Q: The target is a Rap1a immunity protein domain-containing protein from Alphaproteobacteria.

Target sequence: MVLAVALALAAALPARAQGPGDPFQAETVAAMQALCTADQGTADGKYAVGFCYGWIEGLGQFYQELLTDKRFDFPRVICAGRELSREEVRSQFVDWARRHPADAGRPALAGIVDAMKEEYPCR

Starting nanobody, numbered sequentially: EVQLQASGGGFVQPGGSLRLSCAASGATSSVLLLGWFRQAPGKEREFVSAINANDPGTHYYADSVKGRFTISRDNSKNTVYLQMNSLRAEDTATYYCAWFVVDASRGFYRYWGQGTQVTVSS

Folding the sequences together gives this model.
Amino acid sequence: MVLAVALALAAALPARAQGPGDPFQAETVAAMQALCTADQGTADGKYAVGFCYGWIEGLGQFYQELLTDKRFDFPRVICAGRELSREEVRSQFVDWARRHPADAGRPALAGIVDAMKEEYPCR
Amino acid sequence: EVQLQASGGGFVQPGGSLRLSCAASGATSSVLLLGWFRQAPGKEREFVSAINANDPGTHYYADSVKGRFTISRDNSKNTVYLQMNSLRAEDTATYYCAWFVVDASRGFYRYWGQGTQVTVSS
């Protein structure tokens, strides 16, 4: 147990990322694109799209908390000027991902930030 | 349980072509991505190409194969193909087909098929 805890602390060092272009990881642009486009006619597809919506809503809430709590002094980098529905964000992320297949292996979080900055630039 | 069977490997000269196929049996309604990886002796397995099962116009390629390899899917046969053109010695590897799947009870995971050998040599 103690040795396992020590190894876990050492594992907090950055792991070597798999090379660019491995989309078969759950955290990648391609994986989230596939989850967001899954066929909702099945239980598995409903789960996948539900995960996509939860991911989008969780990110949105986290970003708004960073903007609202002045202790963070977090800059606004996405400027929609209105509240966006999870469906709008889903479709805009999916459309962005289709236009950027070279980003398939990138972290999904990095991809959706780029998608939203492209769609809703600040000046 | 999904079982993946890759076939179509062989021996070709540089500049030649091969077409790999991957047939799936078992449960198939949960697939998100279908694609190909390869592993050369002494090297790590690397991504080659994939298609989004639910967005079939969306195809992905590793930089090393762009313009030479084409992935496609025959939905009626639940089969994925990799057309490999302008083959080079560095394309020599065991090619594995893979599925990325979702299961509401288990989450997300990857299936691997048996590999098929591609050898490009004079």
């Amino acid at each position: 147990m103690v040795l396992a805890v020590a190894l876990a602390l050492a594992a907090a060092l950055p792991a070597r990322a798999q090379g660019p272009g491995d989309p078969f990881q759950a955290e990648t642009v391609a994986a989230m694109q596939a989850l967001c486009t899954a066929d909702q006619g099945t239980a598995d597809g409903k789960y996948a799209v539900g995960f996509c919506y939860g991911w989008i809503e969780g990110l949105g809430q986290f970003y708004q908390e960073l903007l609202t709590d002045k202790r963070f002094d977090f800059p606004r980098v996405i400027c929609a000027g209105r509240e966006l529905s999870r469906e709008e964000v889903r479709s805009q992320f999916v459309d962005w991902a289709r236009r950027h297949p070279a980003d398939a292996g990138r972290p999904a979080l990095a991809g959706i930030v780029d998608a939203m900055k492209e769609e809703y630039p600040c000046r | 349980e999904v079982q993946l069977q890759a076939s179509g490997g062989g021996f070709v000269q540089p500049g030649g072509s091969l077409r790999l196929s991957c047939a799936a049996s078992g449960a198939t309604s949960s697939v998100l991505l279908l694609g190909w990886f390869r592993q050369a002796p002494g090297k790590e397995r690397e991504f080659v190409s994939a298609i989004n099962a639910n967005d079939p116009g969306t195809h992905y390629y590793a930089d090393s194969v762009k313009g030479r390899f084409t992935i496609s899917r025959d939905n009626s046969k639940n089969t994925v193909y990799l057309q490999m053109n302008s083959l080079r010695a560095e394309d020599t590897a065991t090619y594995y087909c893979a599925w990325f799947v979702v299961d509401a009870s288990r989450g997300f995971y990857r299936y691997w098929g048996q590999g098929t050998q591609v050898t490009v040599s004079s």

A: All structures and binding effects here are computed predictions, not measurements.

Q: The first step is F100Y in CDR3, where Phe100 rests against the target's Phe24, Gln25, Ala26 and Ala31. What happens?

A: It is expected to help, and becomes the baseline. Tyr100 keeps those contacts and adds a hydrogen bond to the target's Ala26 backbone, the likely source of the gain.

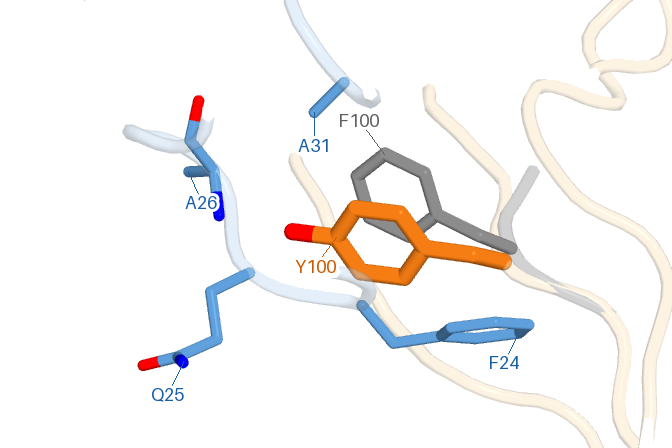
F100Y beside target Phe24, Gln25, Ala26 and Ala31, with the old side chain gray, the new one orange and target residues blue. These views use one predicted model apiece and draw its polar contacts as dashes; the text follows the consensus of the predictions, so the two can differ.

Q: In CDR2, Asn52 touches the target's Ala34 and hydrogen-bonds to its Ala30 backbone. What about N52L?

A: That is expected to hurt badly. Leucine meets target Gln33 and Ala34 but cannot make the bond, and the binder's Asn54 loses hold of target Ala34 and Thr37. The greasy side chain may unsettle the loop.

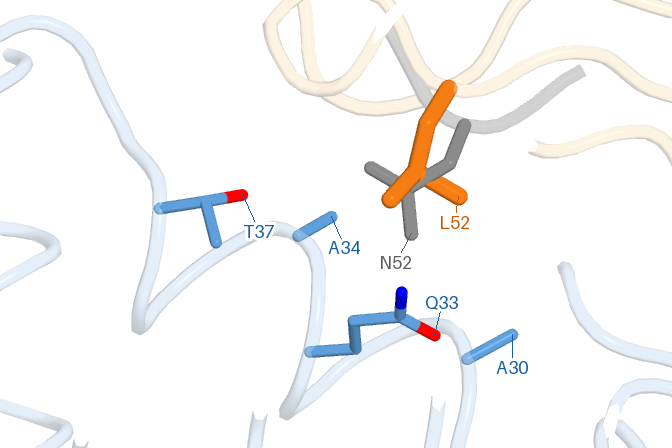
N52L near target Ala30, Gln33, Ala34 and Thr37.

Q: And L32F, where CDR1's Leu32 lies against target Ala34 and Leu35?

A: Expect it to hurt. The ring also reaches target Ala31, but the binder's Asn52 and Thr58 lose hydrogen bonds, suggesting that the bulk shifts the fit.

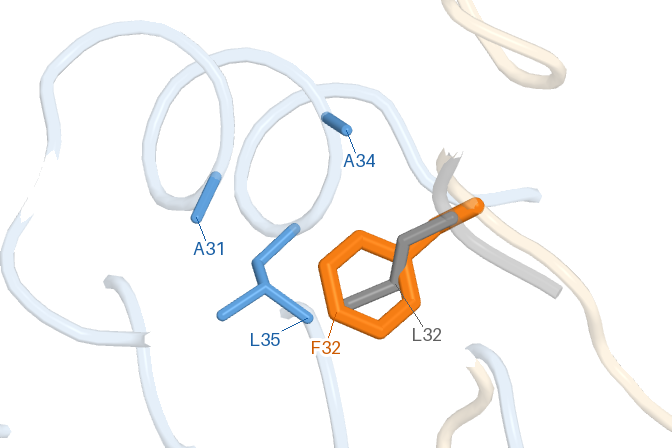
L32F with target Ala31, Ala34 and Leu35.

Q: CDR3's Arg110 forms a salt bridge with target Asp22, and both touches target Phe24 and bonds to its backbone. What does R110L do?

A: It is expected to make little difference, so the baseline stays. Leucine keeps only the Phe24 packing, which suggests the polar links add little overall.

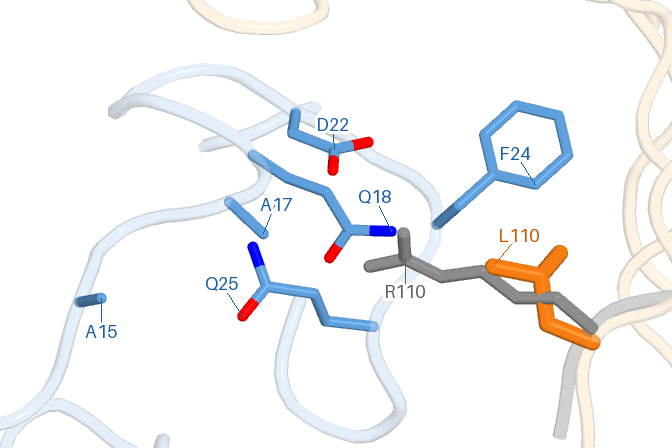
R110L near target Asp22, Phe24 and Gln25.

Q: Next come S29P and S30E in CDR1. Ser29 grazes target Asp44, and Ser30 sits against it.

A: Together they are expected to hurt. Pro29 makes no lasting contact, while Glu30 bonds to target Thr42 and touches Asp44 and Gly45. Placing one acid beside another could be costly, as could proline's stiffness.

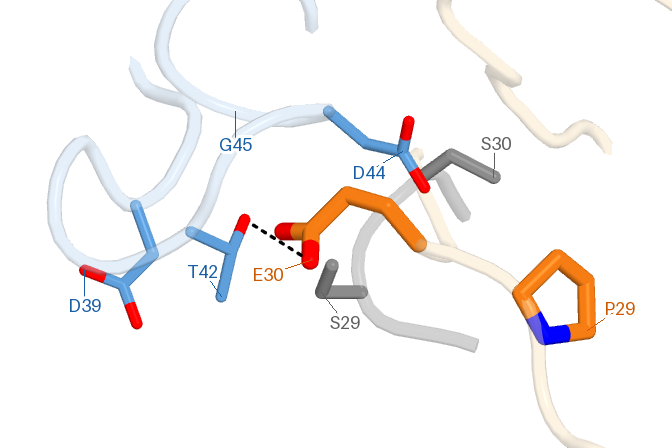
S29P and S30E near target Thr42, Asp44 and Gly45.

Q: What about L33W with L34M? The binder's Leu33 covers target Pro23, Phe24 and Ala30, while Leu34 only brushes Phe24.

A: This pair is expected to hurt a great deal. Trp33 adds contact with target Ala34 and a bond to the Ala30 backbone, and Met34 has no steady partner. The binder's Asn52 and Asn54 lose bonds, perhaps through crowding by tryptophan, though neither mutation is isolated.

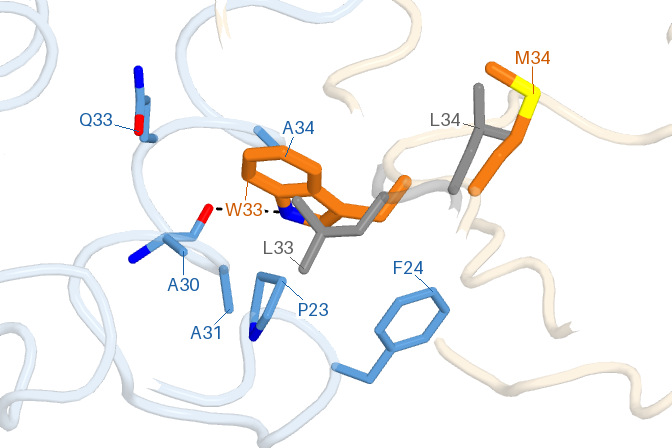
L33W and L34M near target Pro23, Phe24, Ala30 and Ala34.

Q: CDR2's Asp55 has a salt bridge to target Arg98 and a hydrogen bond to target Gln33. How does D55Y fare?

A: It is expected to hurt. Tyrosine lies against target Thr37, Val94 and Arg98, but that packing apparently cannot replace the two polar links.

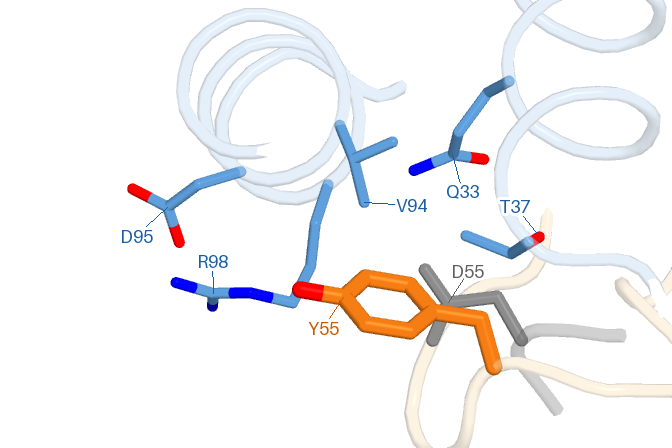
D55Y with target Gln33, Thr37, Val94 and Arg98.

Q: Take L33N with Y100E. Both old side chains touch target Phe24; Leu33 also meets its Pro23 and Ala30, and Tyr100 its Gln25, Ala26 and Ala31.

A: The two are expected to hurt severely, and the binder shifts position. Asn33 only bonds to the target's Ala30 backbone, and Glu100 touches only Phe24. Together they probably make a hydrophobic patch too polar.

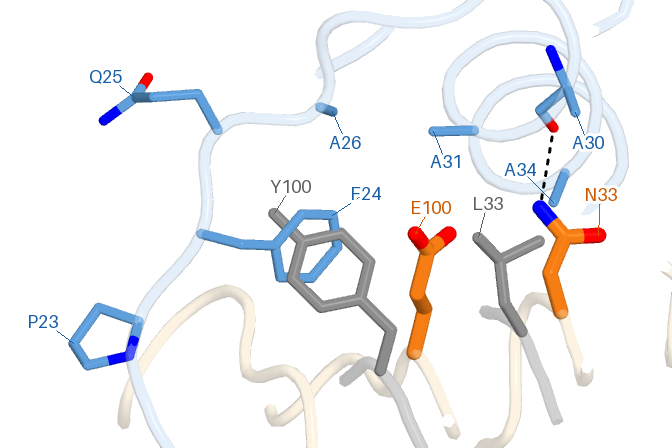
L33N and Y100E around target Pro23, Phe24, Ala26 and Ala30.

Q: And N54R with A104G? CDR2's Asn54 bonds to the target's Ala34 backbone and touches Ala34, Thr37 and Ala38. The binder's Ala104, in CDR3, touches target Tyr47.

A: This step is expected to hurt greatly. No reliable binding arrangement emerges, so contacts cannot explain it. Arginine's length or glycine's flexibility might contribute.

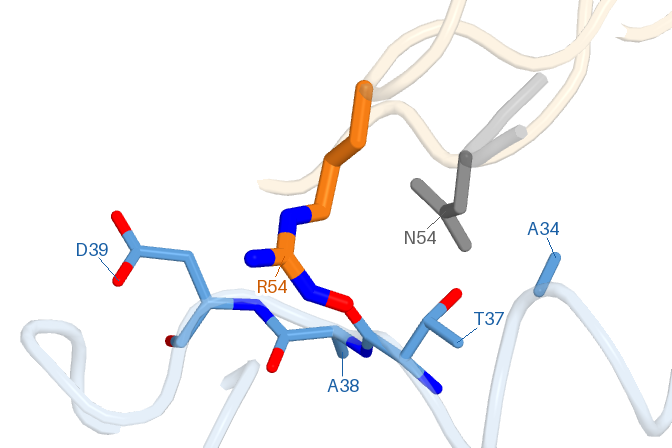
N54R near target Ala34, Thr37 and Ala38.

Q: What of Y100I alone, replacing the ring that spans target Phe24 to Ala26 and reaches Ala31?

A: On its own it is expected to hurt badly. Isoleucine retains only Phe24. Leaving the neighbouring surface uncovered, with the Ala26 bond gone, is a plausible cause.

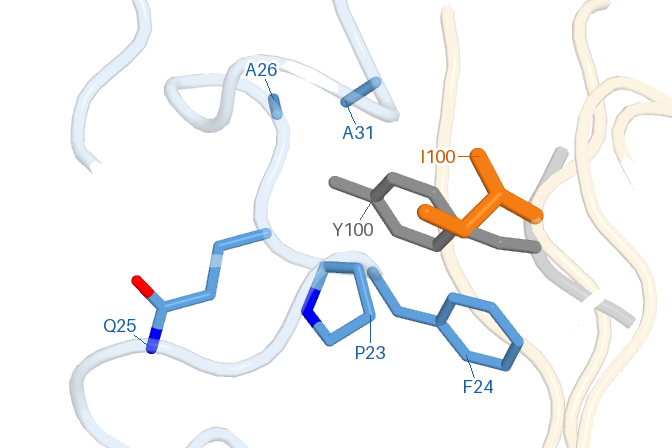
Y100I with target Phe24, Gln25, Ala26 and Ala31.

Q: How about D55H, at the binder's link to target Gln33 and Arg98?

A: Histidine is expected to hurt a lot. It touches only target Thr37, and losing both former partners probably accounts for that.

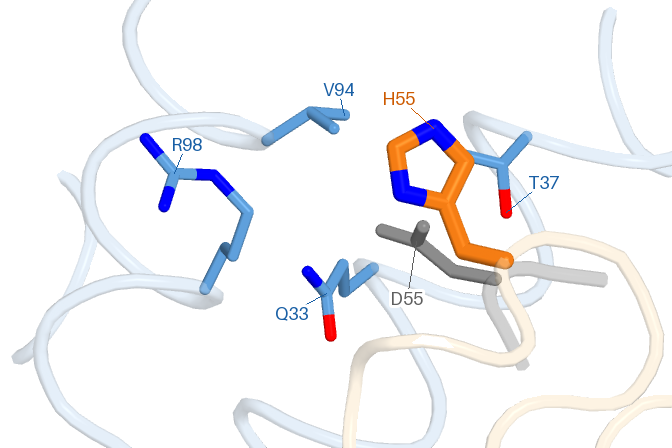
D55H near target Gln33, Thr37 and Arg98.

Q: What does Y100Q do, given Tyr100's broad contact and its bond to target Ala26?

A: Expect this mutation to hurt. Glutamine could hydrogen-bond in principle, but it only packs against target Phe24, seemingly leaving the rest of tyrosine's role unfilled.

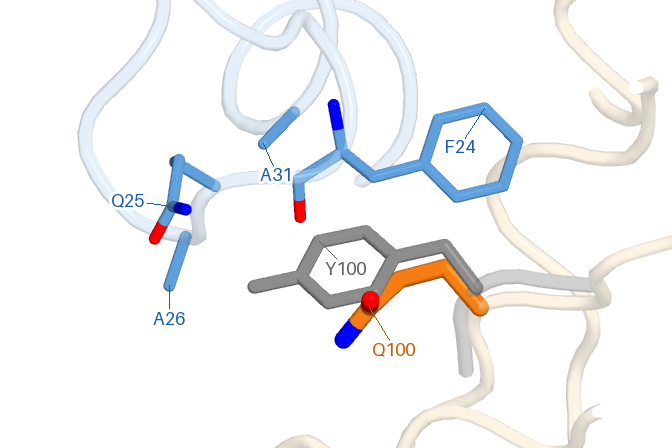
Y100Q with target Phe24, Gln25, Ala26 and Ala31.

Q: Now N54T, where Asn54 sits on target Ala34, Thr37 and Ala38 and bonds to the Ala34 backbone?

A: Threonine is expected to help, and joins Tyr100 in the baseline. It preserves those contacts and adds a hydrogen bond to target Thr37, so a short hydroxyl side chain seems to suit this helix end. The binder's Asn52 loses its bond to target Ala30, which is therefore not essential.

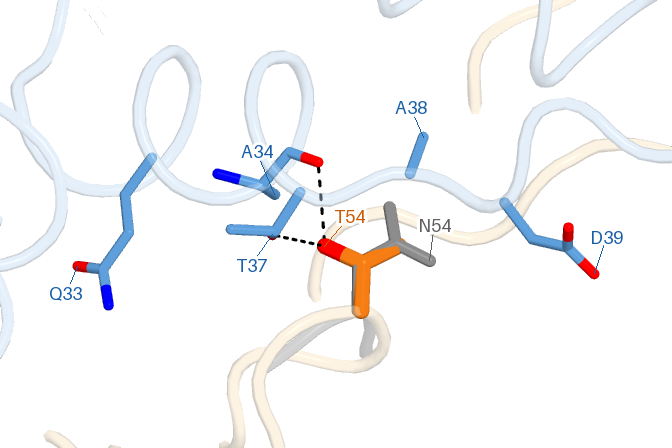
N54T beside target Ala34, Thr37 and Ala38.

Q: What about L32F with N52Y? Both old residues touch target Ala34, and Leu32 also touches target Leu35.

A: The combination is expected to hurt heavily. The binder has no dependable placement, so there are no contacts to interpret. L32F was already unfavorable alone, and a second ring may worsen crowding.

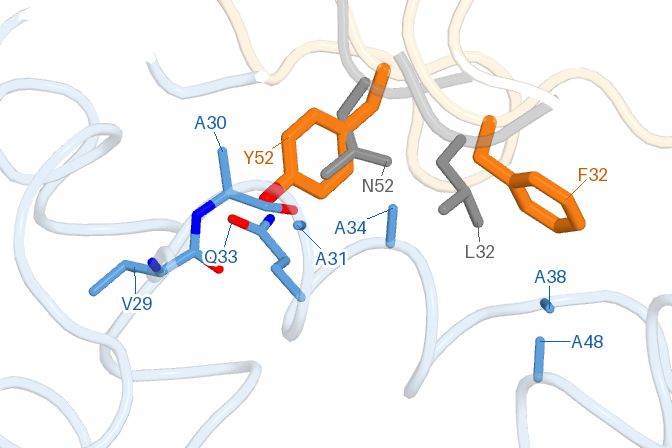
L32F and N52Y, overlaid on the baseline's pose, near target Ala30, Ala31, Gln33 and Ala34.

Q: The binder's Asp55 now touches target Thr37 as well as holding Gln33 and Arg98. What follows from D55N?

A: It is expected to hurt. Asparagine hydrogen-bonds to target Thr37 and Arg98, but the salt bridge and the Gln33 bond disappear. Since the shape hardly changes, the charge probably matters.

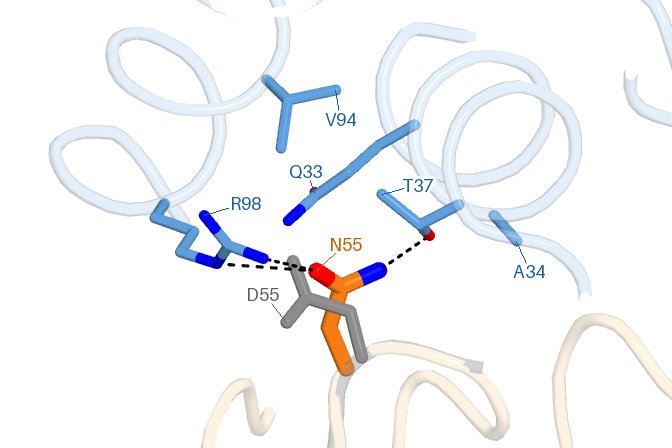
D55N with target Gln33, Thr37 and Arg98.

Q: And T28R with D55Y? CDR1's Thr28 has no regular contact, while Asp55 engages target Gln33, Thr37 and Arg98.

A: These are expected to hurt substantially. Arg28 finds no partner, and Tyr55 again trades the salt bridge for packing on target Thr37, Val94 and Arg98. That trade likely contributes, but contacts don't explain any added cost from Arg28.

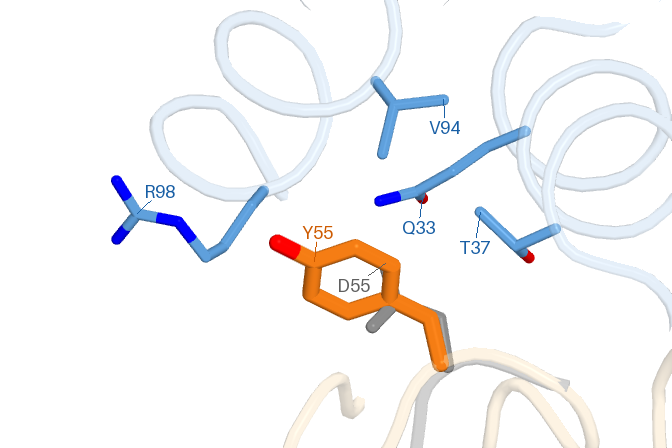
D55Y near target Gln33, Thr37, Val94 and Arg98.

Q: Consider Y100A with R110V. Tyr100 touches target Phe24 and Gln25 and bonds to the Ala26 backbone; Arg110 holds target Asp22 and Phe24.

A: Jointly they are expected to help, and both enter the baseline. Ala100 and Val110 each touch only Phe24, but the binder's Phe108 now lies on target Phe24, Gln25, Ala26 and Ala31. The smaller side chains apparently make room for its ring to take over tyrosine's patch, which Ile100 and Gln100 did not bring about. Neither mutation can be credited alone.

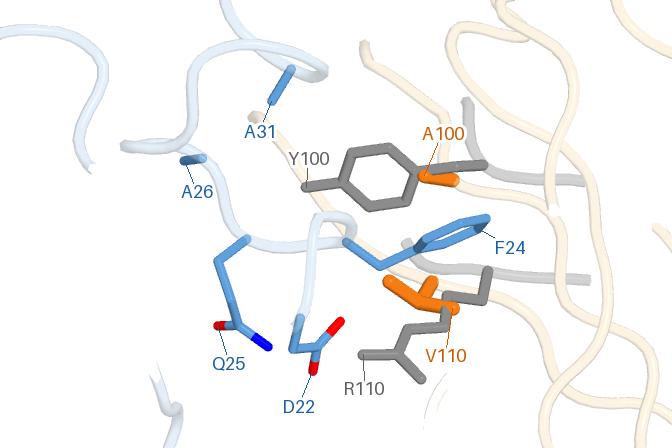
Y100A and R110V near target Asp22, Phe24, Gln25, Ala26 and Ala31.

Q: Which design is best overall?

A: This one, carrying N54T, F100A and R110V relative to the start. It has a confidently modelled interface and is predicted to bind far better than the original.

Final sequence: EVQLQASGGGFVQPGGSLRLSCAASGATSSVLLLGWFRQAPGKEREFVSAINATDPGTHYYADSVKGRFTISRDNSKNTVYLQMNSLRAEDTATYYCAWAVVDASRGFYVYWGQGTQVTVSS

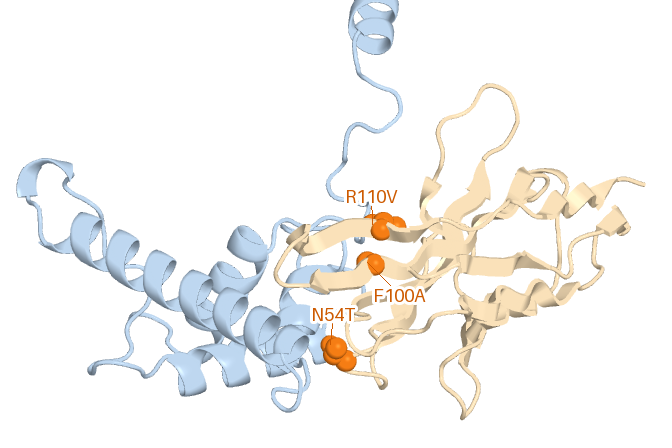
The final complex, with the target pale blue, the binder pale orange and side chains that differ from the start as orange spheres.

Q: What does this target want from a binder?

A: The predictions favor a hydrophobic enclosure for target Phe24, built from the binder's Leu33, Phe37, Phe47, Ala50, Ala98, Ala100, Phe108 and Val110. They also favor an aromatic ring over target Gln25, Ala26 and Ala31, supplied either by position 100 or by Phe108 when positions 100 and 110 are small.

Along the target helix bearing Ala34, they prefer leucine at binder position 32 and compact polar residues in CDR2: Asn52, Thr54 bonding to target Thr37, and a negative Asp55 facing target Arg98. The binder's Asp55, Thr58 and Tyr60 all hydrogen-bond to target Gln33.

They argue against extra bulk at binder positions 32 and 52, removing the charge at 55, and mid-sized replacements that leave position 100's patch uncovered. Tryptophan or asparagine at 33, arginine at 54 and an acid facing target Asp44 also look risky, though these appear only in paired mutations.